# Shaping a nanobody against an Aeromonas GIY-YIG protein

The target was a GIY-YIG nuclease family protein from Aeromonas.

Target sequence: MSFKTKEFHKNNKGYVYCCLVSPLESAPYLKIGYSCQPDQRAEQLESNSKLSCKLLDVWEAQSQQAAKAMEYEIHQALKEYSLVGGYWKRESFRRGAYRSLQEYMLHSGLSRVYKNTKIIIES

Starting nanobody: EVQLVESGGGLVQPGGSLTLSCAASGFTISTALMAWYRQAPGKKRELVAGITILGFPGYMDSVKGRFTISRDNAKNSVYLQMNSLRAEDTAVYYCAALSIRGEELYDYWGQGTLVTVSS

Here is the predicted structure of the unmutated complex.
Amino acid sequence: MSFKTKEFHKNNKGYVYCCLVSPLESAPYLKIGYSCQPDQRAEQLESNSKLSCKLLDVWEAQSQQAAKAMEYEIHQALKEYSLVGGYWKRESFRRGAYRSLQEYMLHSGLSRVYKNTKIIIES
Amino acid sequence: EVQLVESGGGLVQPGGSLTLSCAASGFTISTALMAWYRQAPGKKRELVAGITILGFPGYMDSVKGRFTISRDNAKNSVYLQMNSLRAEDTAVYYCAALSIRGEELYDYWGQGTLVTVSS
């Protein structure tokens, strides 16, 4: 069941998203990025990489520029979790980063507009 | 030792304004996400507003348009301007900082400052 929401298409806002990436022969990991259409982006990531990419969370920023800046800030904050062998260089993180990401975004006050309730990430 | 010290709380009438301040020592806030939380009697502590390292603010819905969070890295301080105050804003307000170093998450909390909105 793919994630879909019309709210992503109704405005020029930007979104920070987190996907769970599940390769066939290695441990799942996180991909953190930004998009104006995060549901479509997750499908594009699967198509381009041939890896399972399931959307976990989406947070709304005031603009695409704000989302891109927030993505950069998050990548720097989580750099010690960076996964060397991840498909998306500098955007792939070990699963352990998930708790820190959740706390960071909670304290940021950005609205979370999607949360996957079927996938549980253990720290 | 990291300390966050809130000030500016007090008694104010509905519709009034207050400015809360949070002075940090023992670390520079320039590398931390800063936030204000509040806790009303008998309720769980809740986020009021946050401001990221790069200065992007976020607010809970009930305070949007009334409260403004800001940071002044040069003074190592964070502020909460509260306008159009309501009785339901009565709470102890806490300054918080979130810092990630390596793979460790550190959160720091102030002692709180009481805001009472009453006629």

The site was mostly helical, spanning target residues Gln65 to Tyr81 and Ser100 to Ser108, with loops contributing Gln62, Arg94, Gly109 and Leu110. Numbering runs sequentially along each chain, without an antibody scheme. All structures and binding outcomes were computational estimates, and none was measured. Each step made substitutions in the template, the best design up to that point.

## 1. Thr52Ser, Leu54Ala, Gly58Asn, Glu103Arg

These substitutions were predicted to improve binding. In CDR2, the smaller Ser52 and Ala54 gave up packing but kept hydrogen bonds to target Glu73. Asn58 traded a backbone bond with target Ser108 for a bond to the Gln62 backbone and packing against Gln62, Gly109 and Leu110. In CDR3, Arg103 bonded to the backbone of target Glu80, although a salt bridge with target Arg94 became a pairing of like charges. No single substitution could be credited, and all four entered the template.

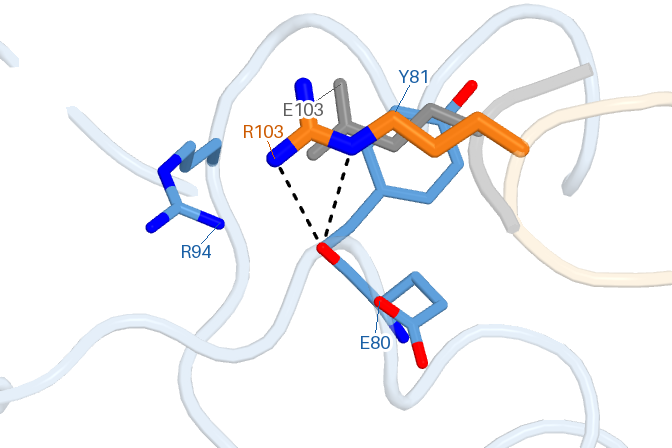
Glu103Arg, with the old side chain gray, the new one orange, and target Glu80, Tyr81 and Arg94 blue. In every panel, a dashed line is a polar contact in that particular model; the description keeps to bonds found in a majority of the models.

## 2. Phe56Leu, Asn58Trp, Leu98Lys, Arg103Tyr

This variant was predicted to bind far worse and could not be placed reliably on the target. Lysine may have been ill suited to Leu98's place against target Tyr104 and His107, or tryptophan too bulky for Asn58's. The template stood.

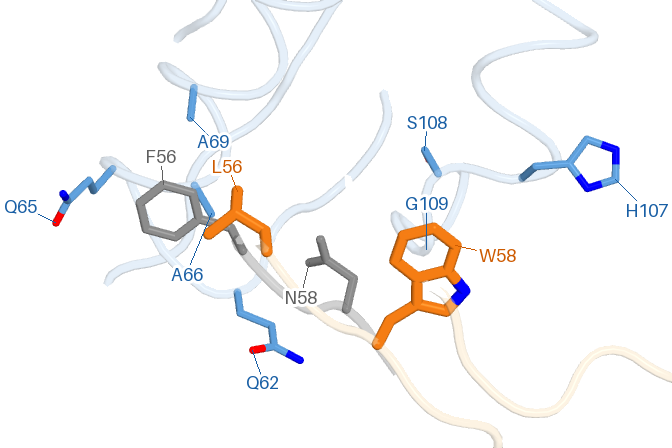
Asn58Trp and Phe56Leu, with target Gln62, Gln65, Ala66 and Gly109.

## 3. Ile100Trp

With Ile100Trp in CDR3, the nanobody was predicted to bind more weakly. Tryptophan kept isoleucine's contacts with target Ala77 and Tyr104 and added Leu78 and Ser100, but binder Ser52 and Ala54 lost their hydrogen bonds to target Glu73. The large ring may have gained local packing by shifting CDR2. Isoleucine stayed.

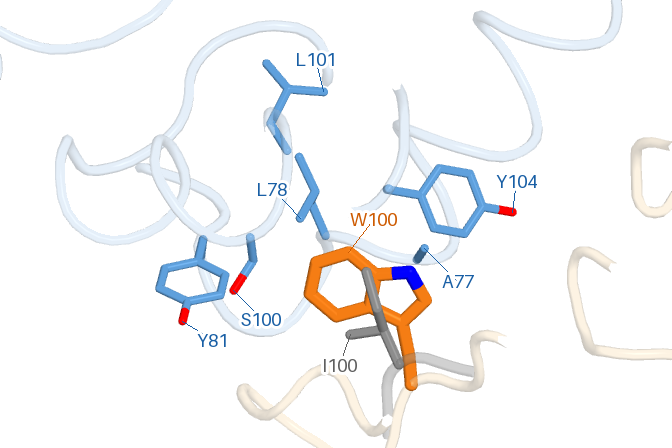
Ile100Trp, with target Ala77, Leu78, Ser100 and Tyr104.

## 4. Leu33Met, Asn58Val, Leu105Val, Asp107Phe

Much weaker binding was predicted for this set, which was dropped. Replacing Asp107 removed a negative charge near target Glu103, but Val58 could not make asparagine's side-chain hydrogen bonds, and Val105 had less reach toward target Ser100 and Glu103. Without a dependable model of the complex, the cause remained open.

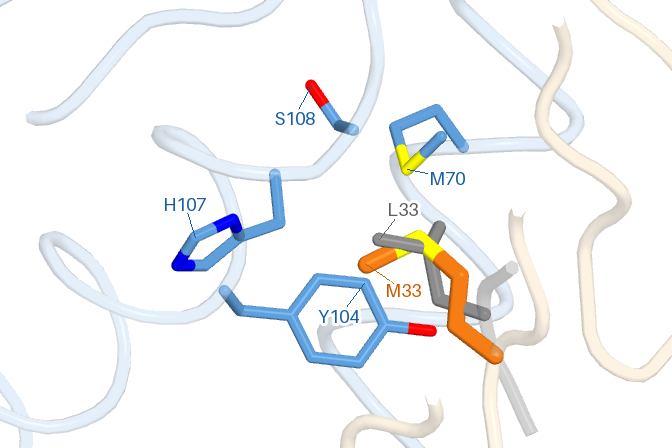
Leu33Met, with target Met70, Tyr104, His107 and Ser108.

## 5. Ile53Thr, Ile100Phe, Arg103Gly, Leu105Phe

This combination was predicted to bind far more weakly and was discarded. Thr53 added a hydrogen bond to target Glu73, and Phe105 reached target Ala77, Leu78 and Tyr104. However, Phe100 lost target Tyr104, and Gly103 gave up arginine's hydrogen bonds with target Glu80 and Tyr81. The CDR3 losses may have outweighed the gains.

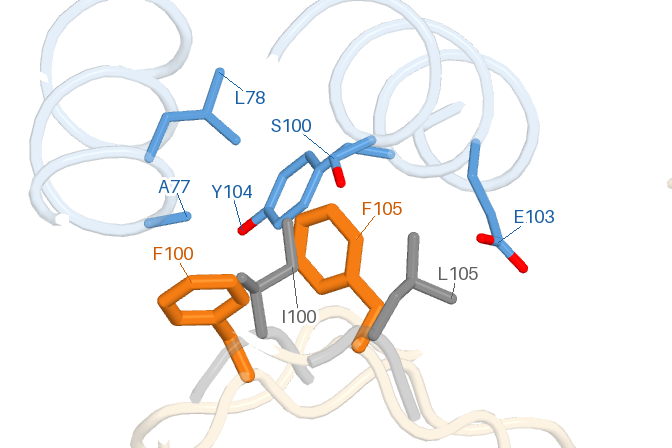
Leu105Phe and Ile100Phe, with target Ala77, Leu78 and Tyr104.

## 6. Phe56His, Leu98His, Arg103Ile, Leu105Arg

The prediction was for much worse binding, so the template remained. His56 kept phenylalanine's partners, His98 hydrogen-bonded to target His107, and Arg105 formed a salt bridge with target Glu103. These polar gains apparently did not repay the lost leucine packing, or Ile103's failure to hold target Glu80 and Tyr81.

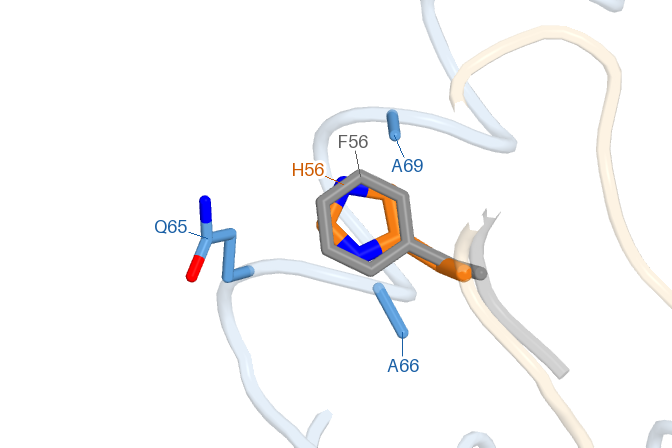
Phe56His, with target Gln65, Ala66 and Ala69.

## 7. Ile53Tyr, Asn58Thr, Ile100Asp, Leu105His

Together these were predicted to weaken binding greatly, and none was kept. The binding orientation was uncertain. One plausible cost was Asp100, which put a charge where isoleucine had lain against target Ala77 and Tyr104; stripping water from a carboxylate is expensive.

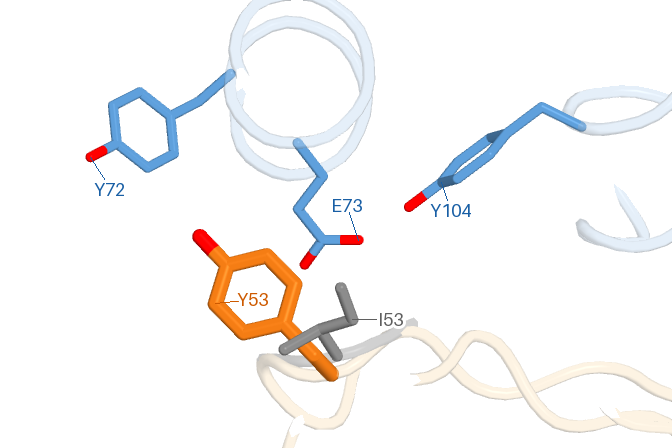
Ile53Tyr laid onto the template's pose, with target Tyr72, Glu73 and Tyr104.

## 8. Ile53Phe

The Ile53Phe variant was predicted to bind far worse. Phenylalanine preserved the packing and backbone hydrogen bond with target Glu73. Further along CDR2, however, Phe56 lost target Gln65 and Ala66, and Asn58 lost its bond to target Gln62. The ring seemed to disturb the rest of the loop, and isoleucine was retained.

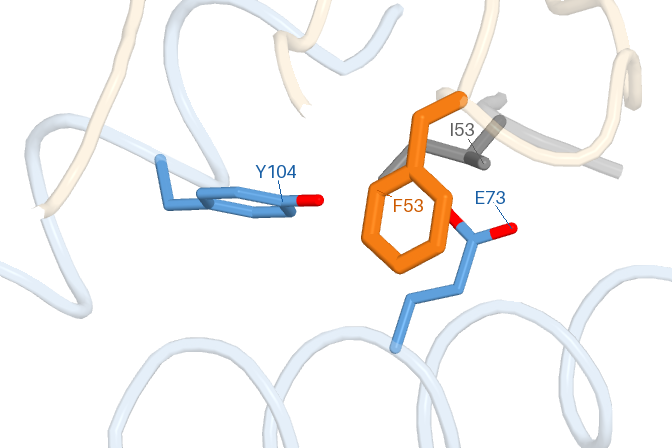
Ile53Phe, with target Glu73 and Tyr104.

## 9. Leu33Met

Leu33Met in CDR1, now tested alone, was predicted to weaken binding. Methionine kept leucine's contacts with target Tyr104, His107 and Ser108 and added Met70, so the contacts did not explain the result. Ordering a more flexible side chain may have carried a cost. Leucine stayed.

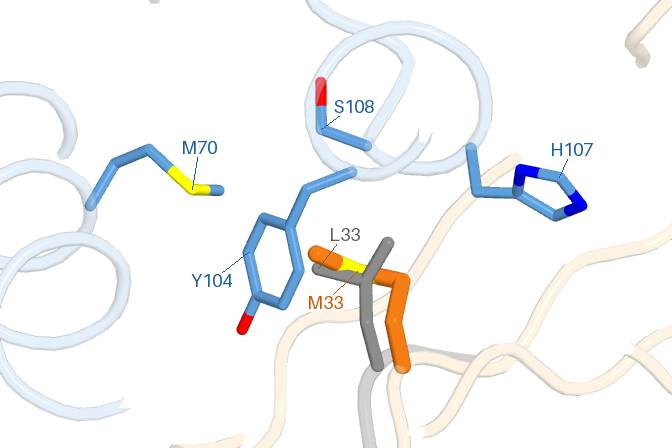
Leu33Met, with target Met70, Tyr104, His107 and Ser108.

## 10. Arg103Lys

Arg103Lys left predicted binding about the same. Lysine lay against target Glu80 and Tyr81, still near Arg94, without the hydrogen bonds arginine had made. This suggested that those bonds were dispensable if a long side chain maintained packing. The template kept arginine.

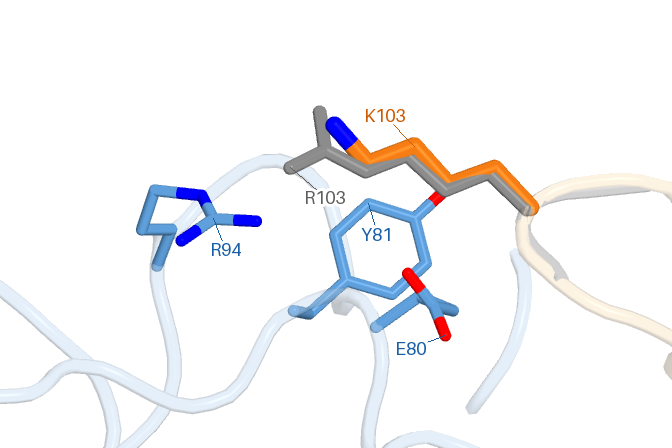
Arg103Lys, with target Glu80, Tyr81 and Arg94.

## 11. Gly50Glu, Ser52Asn, Ala96Leu, Ile100Val

This design was predicted to bind much more weakly and was set aside. No trustworthy complex emerged. Binder Gly50 and Ala96 had only grazed the surface around target His107, so larger residues may have lacked room, though neither substitution was tested alone.

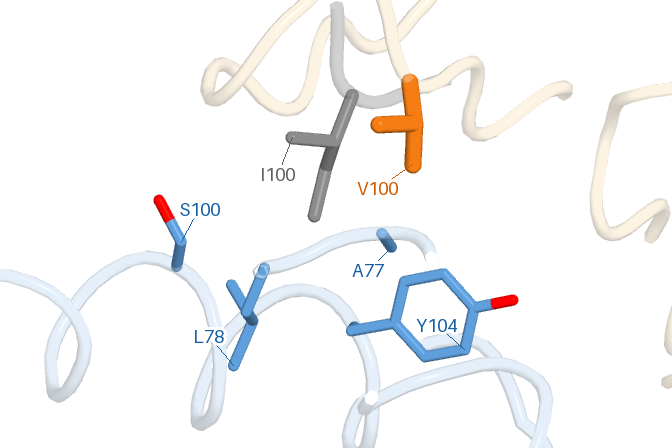
Ile100Val laid onto the template's pose, with target Ala77, Leu78 and Tyr104.

## 12. Leu98Phe

With Leu98Phe in CDR3, the nanobody was predicted to bind more tightly. Leucine had touched target Tyr104 and His107, whereas phenylalanine packed against His107 alone. Framework Tyr37 gained a hydrogen bond to that histidine, binder Asn58 bonded to the backbone of target Ser108, and framework Met60 met target Gly109. Binder Leu47 lost its packing, and Ser52 its bond to target Glu73. An aromatic partner for histidine may have seated the neighbouring residues more favorably. Phe98 joined the template.

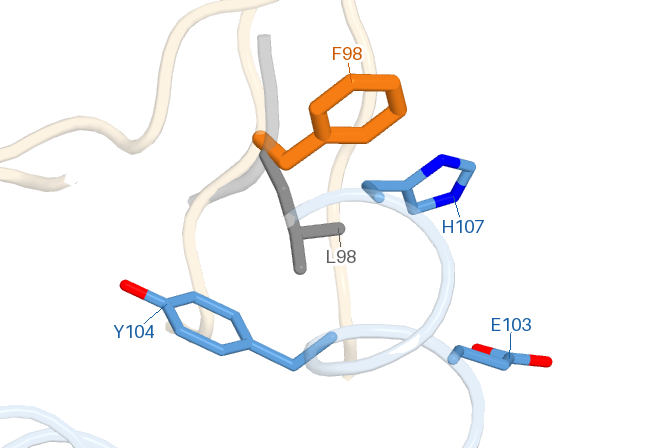
Leu98Phe, with target Glu103, Tyr104 and His107.

## 13. Phe56Tyr

The Phe56Tyr variant was predicted to bind about as well as the template. Either ring in this CDR2 position covered target Gln65, Ala66 and Ala69, and the added hydroxyl found no hydrogen-bond partner on the target. Phenylalanine remained.

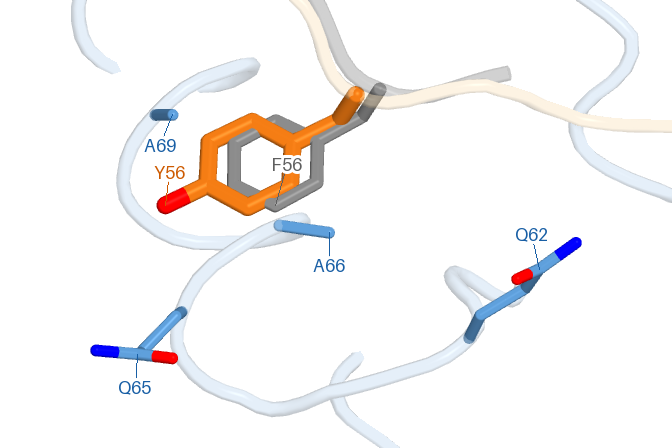
Phe56Tyr, with target Gln62, Gln65, Ala66 and Ala69.

## 14. Gly102Arg

Predicted binding was essentially unchanged by Gly102Arg in CDR3. Glycine had brushed target Ala77 and Glu80, and arginine merely skimmed Glu80 without forming a salt bridge. A nearby opposite charge was apparently not enough, and glycine stayed.

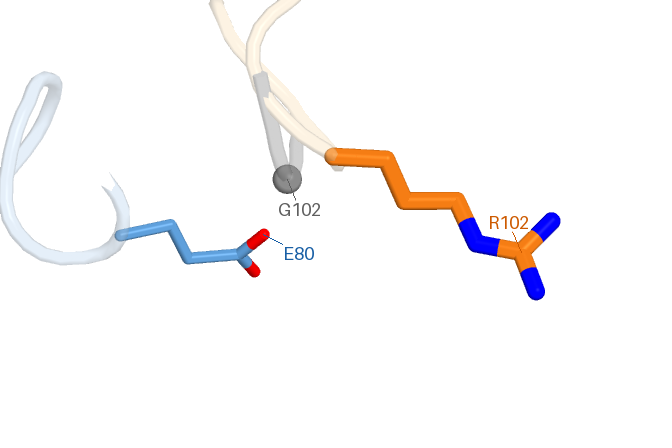
Gly102Arg, with target Glu80.

## 15. Pro57Leu

Pro57Leu in CDR2 was predicted to make binding far worse. Proline had scarcely touched target Gln62, and leucine made no lasting contact. Binder Phe56 lost target Gln65 and binder Asn58 lost target Leu110, although Ser52 and Ala54 regained bonds to target Glu73. Proline, which was kept, probably mattered by restraining the loop's shape.

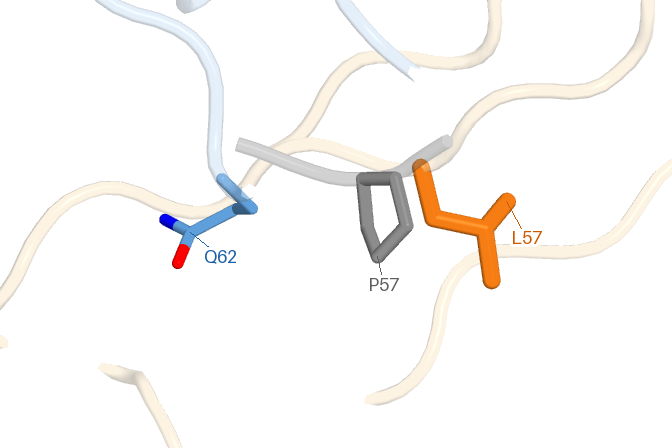
Pro57Leu, with target Gln62.

## 16. Gly50Ala, Ser52Asp, Ile53Tyr, Asn58Tyr

This variant was predicted to bind far more weakly and was rejected. Its placement was unreliable, but Asp52 would have brought a negative charge near target Glu73, and Tyr53 resembled the aromatic substitution that fared poorly alone in step 8.

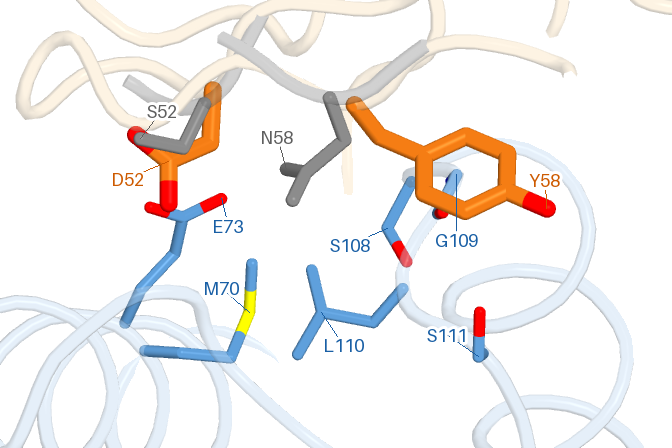
Asn58Tyr and Ser52Asp laid onto the template's pose, with target Met70, Glu73, Gly109 and Leu110.

## 17. Leu33Tyr, Ser52Asn, Pro57Tyr, Asn58Ile

Far worse binding was predicted here, leaving the template unchanged. The model settled on no convincing arrangement. Binder Leu33 and Pro57 had each been sensitive to replacement, and Ile58 lacked the amide to bond with target Ser108, so several causes were plausible.

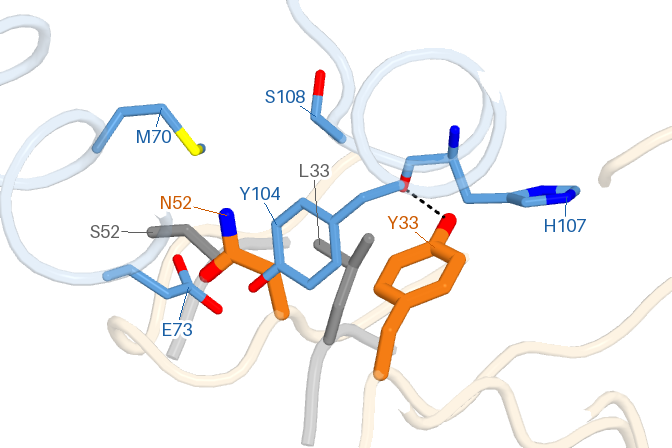
Leu33Tyr and Ser52Asn, with target Met70, Glu73, Tyr104 and His107.

## 18. Leu33Tyr, Gly50Ser, Asn58Phe, Ile100Met

This combination was predicted to bind much worse and was not adopted. Tyr33 and Ser50 hydrogen-bonded to the backbone of target Ser108, while Phe58 lost that bond and reached target Ala66 and Met70. Binder positions 33 and 100 both lost target Tyr104, and Ile53 stopped packing against target Glu73. Those losses may have outweighed the new bonds.

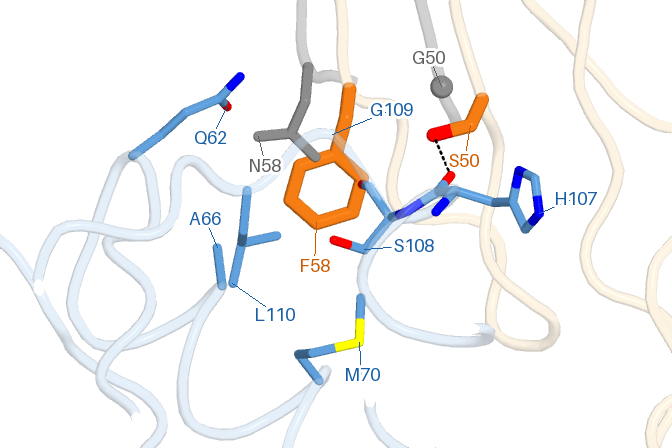
Asn58Phe and Gly50Ser, with target Ala66, Met70, Ser108, Gly109 and Leu110.

## What the target wants from a binder

The best design came from step 12 and carried Thr52Ser, Leu54Ala, Gly58Asn, Leu98Phe and Glu103Arg. It was predicted to bind far better than the starting nanobody, with a confidently modelled interface.

Final sequence: EVQLVESGGGLVQPGGSLTLSCAASGFTISTALMAWYRQAPGKKRELVAGISIAGFPNYMDSVKGRFTISRDNAKNSVYLQMNSLRAEDTAVYYCAAFSIRGRELYDYWGQGTLVTVSS

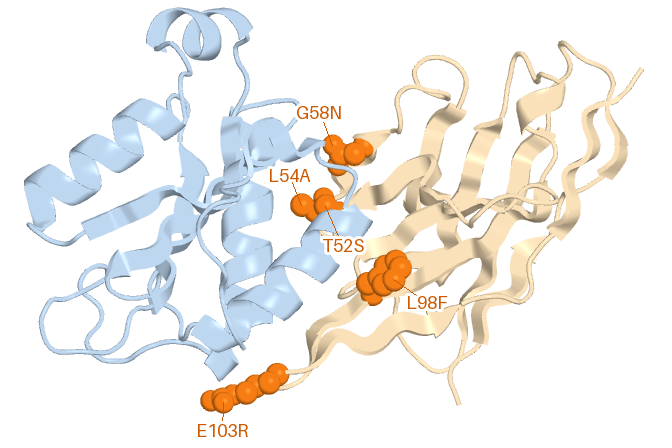
The whole final complex, with the target pale blue, the binder pale orange, and side chains that differ from the start as orange spheres.

The predictions favored nonpolar packing around target Tyr104 and His107, supplied by binder Leu33, Phe98, Ile100 and Leu105, with Tyr37 hydrogen-bonding to the histidine. In CDR2, they favored Ile53 against target Glu73, phenylalanine or tyrosine at 56 over target Gln65, Ala66 and Ala69, and proline at 57. Binder Asn58 offered an amide to the backbone of target Ser108, though its contribution was never isolated. At binder position 103, either arginine or lysine suited target Glu80 and Tyr81.

The predictions argued against phenylalanine at binder position 53, tryptophan at 100, methionine at 33 and leucine at 57. Charged residues at 98, 100 or 105 also fared poorly, but were tried only in combinations. Extra local contacts often accompanied weaker predicted binding, so each gain had to be weighed against losses elsewhere in the interface.